# Substitutions in an antibody Fv against a helix-turn-helix protein

The starting design is an antibody Fv that sits against a small helix-turn-helix protein, with its heavy chain mostly on the helices and its light chain along an adjoining loop. Structures and binding effects alike are a prediction model's presumably sensible guesses, and none is measured.

Target: MFPNLKAEMARRNISIKEISNVLGVSEKTVRNYLNGRSKISWFDVIKIQNSFFPELKVGYLFDINLKDHSFNN

Starting design: VH: QVQLVQSGAEVKKPGSSVKVSCKASGGFLNVDTISWVRQAPGQGLEYLGWINTAIGRTKYNEKFKGRVTITADKSTSTAYMELSSLRSEDTAVYYCARKMFDPKTPVYKLYWGQGTMVTVSS VL: DVVMTQSPLSLPVTLGQPASISCRSSQSLDDEYYEPMLYWFQQRPGQSPRRLIYKVSNRDSGVPDRFSGSGSGTDFTLKISRVEAEDVGVYYCMQLLQFPYTFGQGTKLEIK

This is the structural model for those sequences.
């Protein structure tokens, strides 16, 4: 889930640990956000965007682009 | 109420270093970014760099070629900017600025320290 | 580096009249995926800077609605619909799209 967010994290070498520290949650919780097992709040979306990607649009960063599923499944 | 209190004015000789502190009242939050900006007398603003206080990630303006170092101490809620190999053109007011989330709006708030005058003279 | 160029550099204005400040960037701030990271700051005499406008047109908290921002691409404008005595100071545009973040030269607003 969130393929553009994962791509930008990789491009910038931003870890799940760094995300978890900014959100004040466990690394497992962040992994659950990224795999779609847990819902991410709007406030946490804004925290991630502002802390790591303030120049990127939220709509791009948190897009659930279904085309990635066709190539990666 | 959020306040940023900076250390007092300093007079330095060329070639020395200065370390300016910036204490955040209420402590650092998970999403705090501290920026450093300077202003030479009668001139405009110049961006030095930033630190994310939650994770210690930094970014520096290459104009300073490694002369600037930005750190934070979570236990004292204080950020620091150190400028080494001082020159007369480094004479300026140095500001810290804090970007923090406001739960009342979807907008990050920006708070400024009072400024610290650094004078470099022989 | 992205160069930010303000016009005018000095702006004498009669109280109650409108004021307009132009800011031009050396590169477009428009992008499909990127926010238009153009801010406006006010610095009153003897004070720290204060953010007025973020992302081209959004007023910061506590900023009077006589201040407005607009623009796109390389051309941006700050307008004050009715200048008040408290508006005296220097106004800066700033881009935060490409590091290092850069400011315009400043526009000094004075009451004539």
């Amino acid at each position: 889930m969130f393929p553009n967010l994962k791509a930008e994290m990789a491009r910038r070498n931003i870890s799940i640990k760094e995300i978890s520290n900014v959100l004040g949650v466990s690394e497992k919780t962040v992994r659950n956000y990224l795999n779609g097992r847990s819902k991410i709040s709007w406030f946490d979306v804004i925290k991630i965007q502002n802390s790591f990607f303030p120049e990127l649009k939220v709509g791009y960063l948190f897009d659930i682009n279904l085309k990635d599923h066709s190539f990666n499944n | 109420q959020v306040q940023l209190v900076q250390s007092g004015a300093e007079v330095k000789k060329p070639g020395s270093s200065v370390k300016v502190s910036c204490k955040a009242s209420g402590g650092f939050l998970n999403v705090d970014t501290i920026s450093w900006v300077r202003q030479a007398p009668g001139q405009g603003l110049e961006y030095l760099g930033w630190i994310n206080t939650a994770i210690g990630r930094t970014k520096y303006n290459e104009k300073f070629k490694g002369r600037v170092t930005i750190t934070a101490d979570k236990s004292t809620s204080t950020a620091y900017m150190e400028l080494s190999s001082l020159r007369s053109e480094d004479t300026a007011v140095y500001y810290c600025a804090r970007k923090m989330f406001d739960p009342k709006t979807p907008v990050y708030k920006l708070y400024w320290g009072q400024g610290t005058m650094v004078t470099v003279s022989s | 580096d992205v160069v930010m160029t303000q016009s005018p550099l000095s702006l004498p204005v009669t109280l109650g009249q409108p004021a307009s400040i132009s800011c031009r960037s050396s590169q477009s701030l428009d992008d499909e995926y990127y926010e238009p990271m153009l801010y406006w700051f006010q610095q009153r005499p003897g004070q720290s800077p204060r953010r007025l406008i973020y992302k081209v047109s959004n007023r910061d908290s506590g900023v009077p609605d006589r201040f407005s921002g607009s623009g796109s691409g390389t051309d941006f404008t700050l307008k004050i619909s009715r200048v008040e005595a408290e508006d005296v100071g220097v106004y800066y545009c700033m881009q935060l799209l490409q590091f290092p973040y850069t400011f315009g030269q400043g526009t000094k607003l004075e009451i004539k």

Binder residues carry H: or L: for the heavy or light chain, and target residues have no prefix. Numbering runs sequentially along each chain rather than following an antibody scheme.

CDR-H1 and CDR-H2 lie against the helix bearing E18 and V22, reaching across to K47 and F52. CDR-H3 covers F43, I46 and N50. CDR-L1 follows the loop from P54 to K57, pairing with its backbone. Each mutant is compared with the template, the best design up to that point.

## CDR-H2 and the two CDR1 loops

H:R57->L underperforms the starting design in silico. The arginine forms a salt bridge with E18 and a hydrogen bond to the N13 backbone, neither of which a leucine side chain can supply. The mutant has no reliable pose, so losing this polar anchor is only a likely explanation.

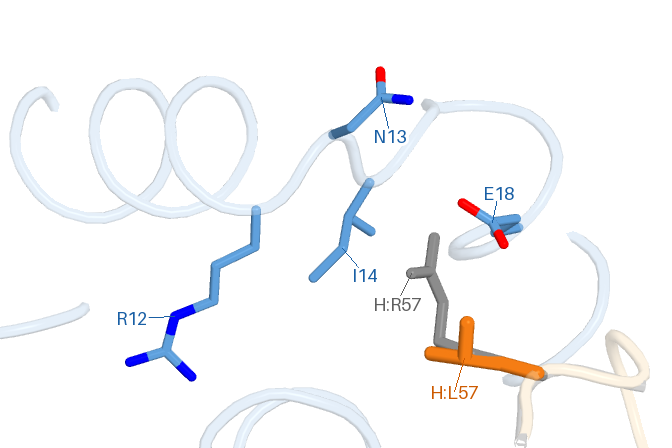
H:R57->L is overlaid on the template's pose near R12, N13, I14 and E18, with the old side chain gray, the new one orange and target residues blue. Only one of the repeated predictions is pictured each time, with dashes for its possible hydrogen bonds; a bond that most other predictions lack is treated as absent in the text.

The pair H:N30->R and L:M37->Q ranks worse. In the template, H:N30 rests against V22, and L:M37 lies over P54 and E55. Arginine adds length and charge, while glutamine puts a polar amide in place of a hydrophobic tip. Neither new side chain can be placed with confidence, and either could be responsible.

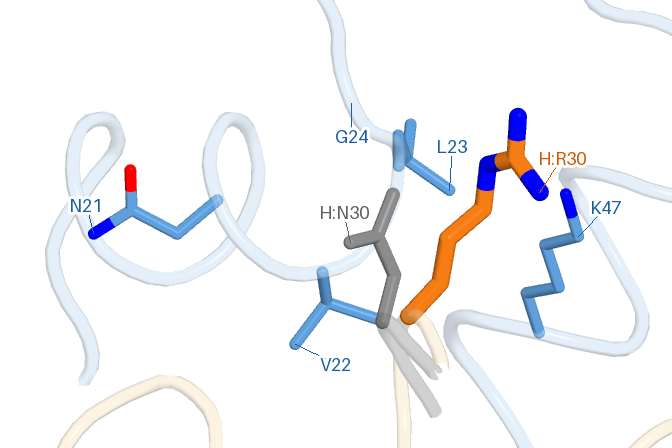
H:N30->R is superimposed on the template's pose beside N21, V22, G24 and K47.

L:E35->P is predicted to impair binding. The glutamate lies against E55 and K57, and its backbone hydrogen-bonds to that of E55. Proline lacks an amide hydrogen and restricts the backbone, so it plausibly disturbs this pairing, although the mutant's geometry is uncertain.

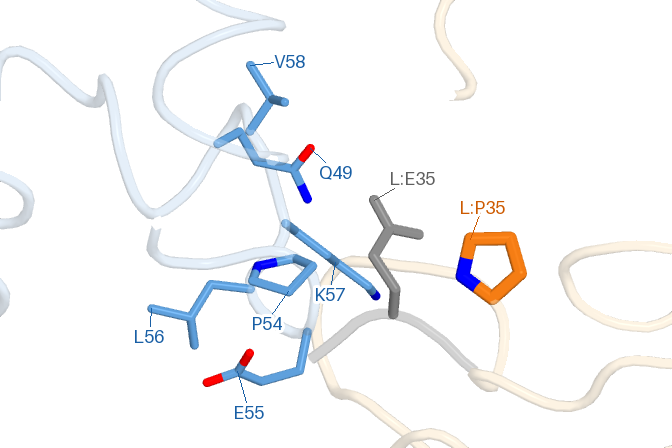
L:E35->P is laid onto the template's pose along P54, E55, L56 and K57.

H:V31->A outperforms the starting design in silico and becomes the template. Valine presses against V22 and K47, whereas alanine only grazes these and S51. Since less contact comes with a better rank, the β-branched valine may be crowding this spot between the helices.

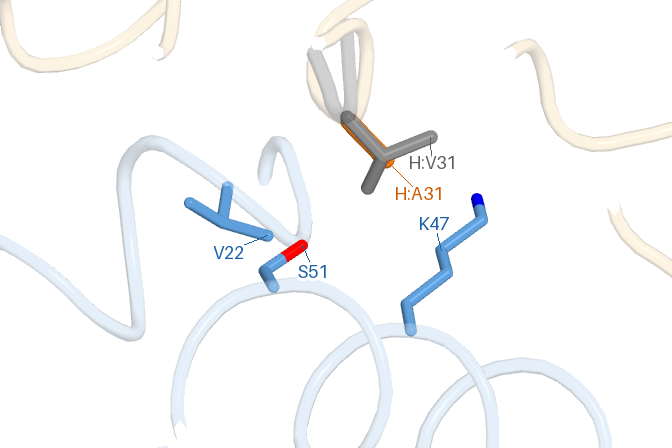
H:V31->A is shown with V22, K47 and S51.

With L:Y34->N, the design ranks far worse. The tyrosine spreads over E55 and L56, offering a broad surface to the target loop. The small, polar asparagine probably cannot replace that cover, and no dependable pose emerges.

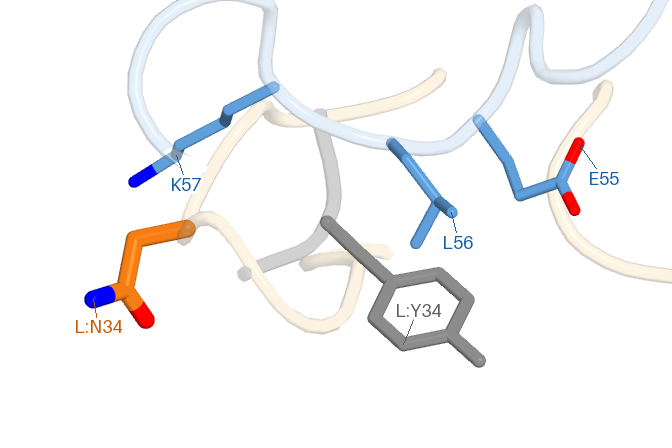
L:Y34->N is overlaid on the template's pose next to E55, L56 and K57.

Combining H:A54->V with L:M37->Q is predicted to impair binding severely. H:A54 sits against V22, where valine may be too bulky, and the methionine over P54 and E55 is again removed. The mutant's placement is unresolved. Both mutants containing L:M37->Q fall behind, but neither isolates it.

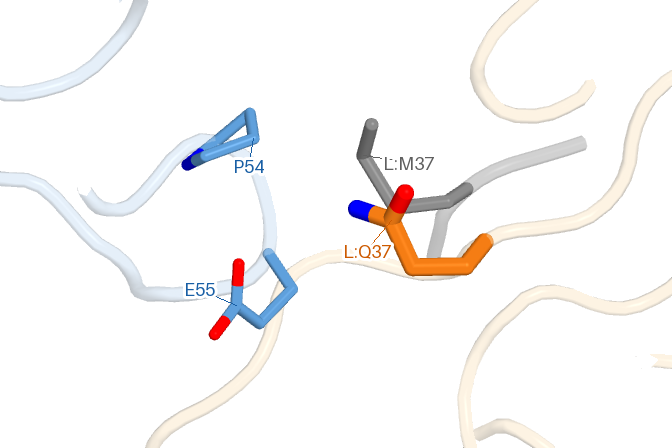
L:M37->Q appears beside P54 and E55.

H:A31->Y underperforms by a wide margin in silico. Alanine makes only glancing contact with V22, K47 and S51, and the tyrosine mutant cannot be positioned reliably. A large ring probably exceeds the room available, in keeping with the earlier benefit of trimming valine.

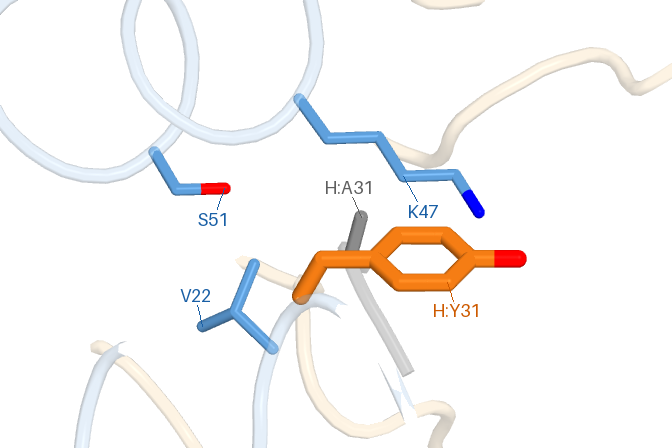
H:A31->Y is drawn among V22, K47 and S51.

H:N52->I ranks far better and is carried forward alongside H:A31. Asparagine only brushes V22 and S51, while isoleucine settles against S51 and F52. Nearby, H:I55 gains contact with N21, and H:R57 gains a hydrogen bond to the R12 backbone. A hydrophobic side chain presumably suits the F52 ring better than an amide does, and may seat the whole of CDR-H2 more snugly.

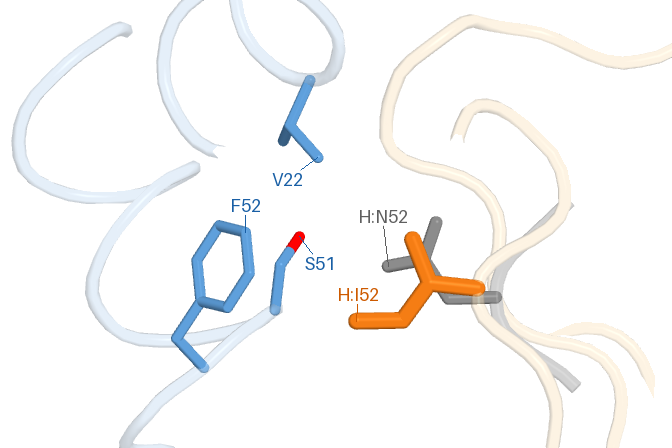
H:N52->I is shown facing V22, S51 and F52.

## The CDR3 loops and CDR-H1

H:F101->D is predicted to impair binding sharply. In this template the phenylalanine spans F43, I46 and K47, but aspartate keeps only the K47 contact. A carboxylate is costly to strip of water, which probably makes it a poor neighbour for this hydrophobic helix face, even with a lysine close by.

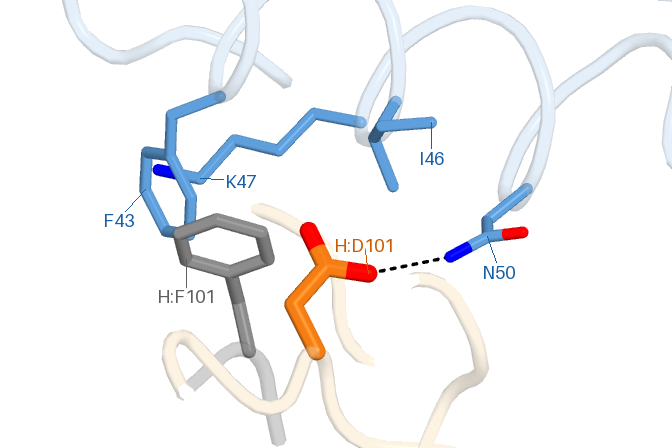
H:F101->D is drawn with F43, I46, K47 and N50.

The mutant carrying H:N30->R and L:Y101->P ranks worse. The heavy-chain substitution trades contact with V22 for contact with G24 and a hydrogen bond to the N21 backbone. In CDR-L3, the tyrosine's faint touch on P54 disappears, and proline makes no consistent contact. The new hydrogen bond is evidently not enough, though the cost cannot be assigned to either substitution.

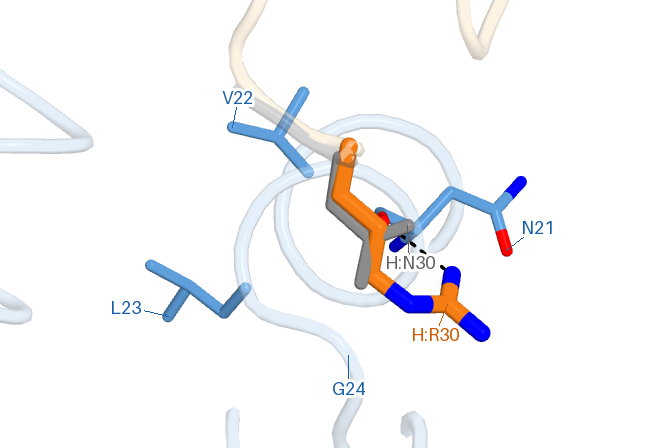
H:N30->R appears alongside N21, V22, L23 and G24.

Together, H:A31->D and L:L96->A are predicted to improve binding, and both enter the template. H:A31 by now rests against K47, as does the aspartate that replaces it. L:L96 and the new alanine both merely skim E55, so the contacts do not explain the gain. A compact acidic group may suit the positive charge of K47, but no salt bridge appears, and the light-chain substitution could equally contribute.

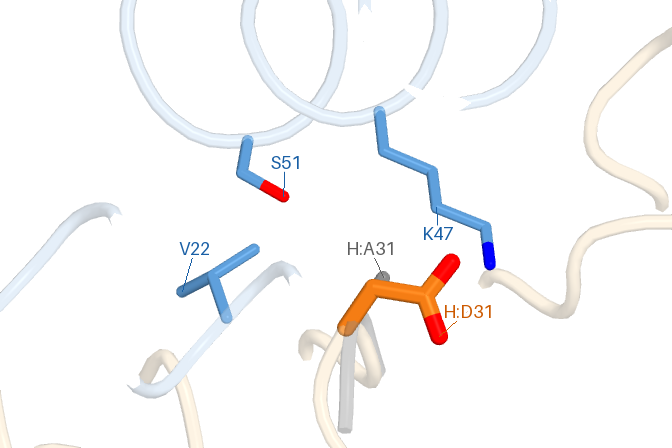
H:A31->D is shown near V22, K47 and S51.

H:F101->L ranks about level with the template, which keeps phenylalanine. Leucine retains contact with K47 but gives up F43 and I46, and H:Y108 also loses its contact with K47. Aspartate gives up F43 and I46 too, yet fares far worse, suggesting that nonpolar character matters more here than the ring's reach.

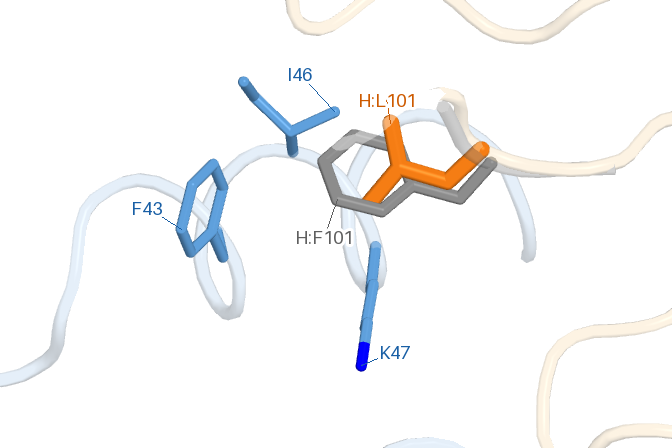
H:F101->L is drawn beside F43, I46 and K47.

H:P106->L leaves predicted binding essentially unchanged and is not carried forward. Proline and leucine both lie against F43 and I46. Either hydrocarbon side chain seems to serve this patch, with no apparent need for proline's rigidity.

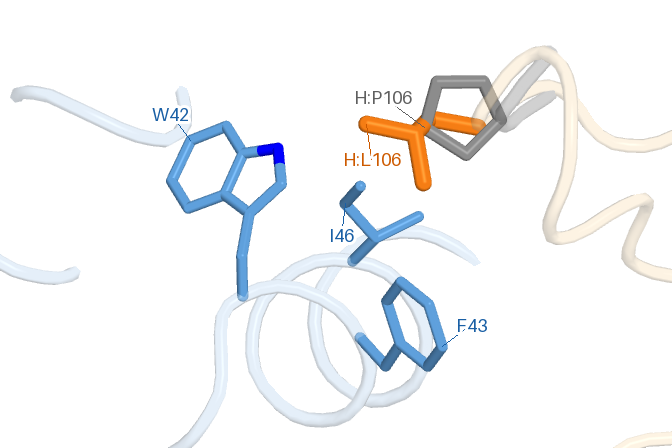
H:P106->L is shown with W42, F43 and I46.

## CDR-H1 at the helices, CDR-L1 at the loop

H:D31->Y underperforms the template in silico. Tyrosine keeps the contact with K47, and a backbone hydrogen bond now links it to S51, but H:F101 and H:Y108 both lose touch with K47. The ring may disturb how that lysine meets CDR-H3, and any attraction from the aspartate's charge is gone. Tyrosine thus trails both alanine and aspartate here.

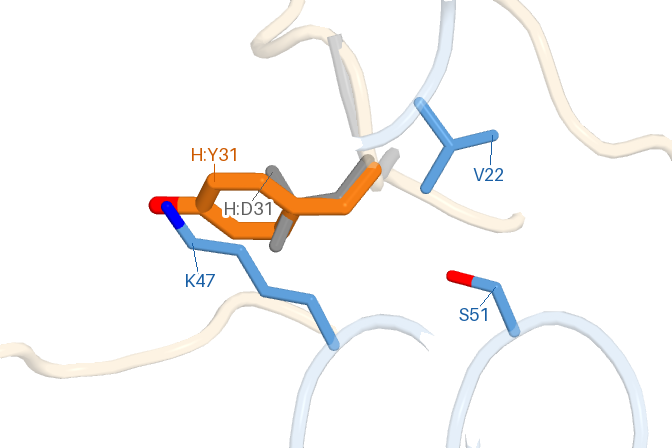
H:D31->Y appears among V22, K47 and S51.

L:Y33->F performs on a par with the template in silico, and tyrosine stays. Both residues rest against Y60 and form the same backbone-to-backbone hydrogen bond with K57. The hydroxyl therefore looks dispensable.

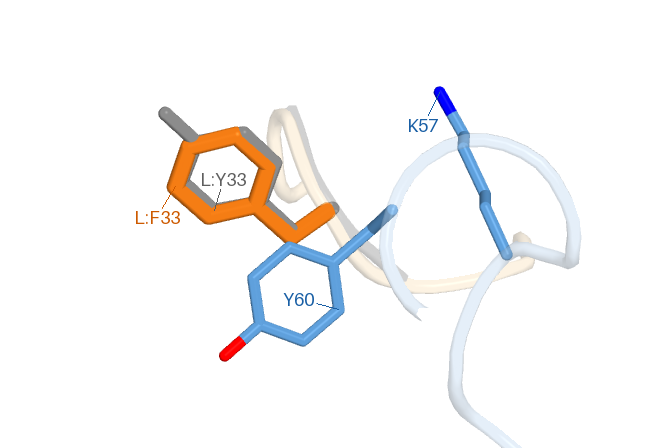
L:Y33->F is drawn next to K57 and Y60.

## The whole interface

The best design overall differs from the start by H:V31->D, H:N52->I and L:L96->A. It ranks far better than the starting design, and its interface is predicted with confidence.

Final design: VH: QVQLVQSGAEVKKPGSSVKVSCKASGGFLNDDTISWVRQAPGQGLEYLGWIITAIGRTKYNEKFKGRVTITADKSTSTAYMELSSLRSEDTAVYYCARKMFDPKTPVYKLYWGQGTMVTVSS VL: DVVMTQSPLSLPVTLGQPASISCRSSQSLDDEYYEPMLYWFQQRPGQSPRRLIYKVSNRDSGVPDRFSGSGSGTDFTLKISRVEAEDVGVYYCMQALQFPYTFGQGTKLEIK

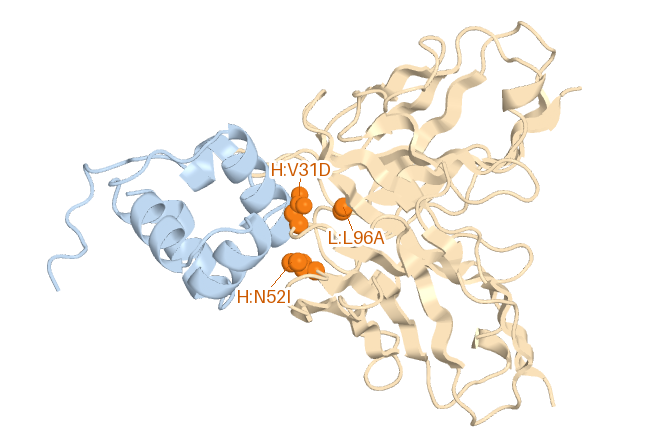
The final complex is shown with the target pale blue, the binder pale orange and the side chains that differ from the start as orange spheres.

The predictions favor a binder that covers the target's exposed hydrophobic residues with nonpolar side chains. H:I52 against S51 and F52 is the clearest case, with H:I55 beside it. H:F101, H:P106 and H:Y108 cover the face around F43 and I46, and leucine is tolerated at either of the first two. Polar anchors complete the heavy-chain site: H:R57 pairs with E18 and the N13 backbone, and H:K99, which is never varied, hydrogen-bonds to N50. Near K47, H:31 does best with a compact side chain such as alanine or aspartate.

Along the target loop, the predictions favor backbone pairing through L:Y33 and L:E35, with a broad ring at L:34 and either tyrosine or phenylalanine at L:33. They argue against valine or tyrosine at H:31, leucine at H:57, an acidic side chain at H:101, asparagine at L:34 and proline at L:35. Arginine at H:30, valine at H:54, glutamine at L:37 and proline at L:101 also warrant caution, though they appear only in double mutants.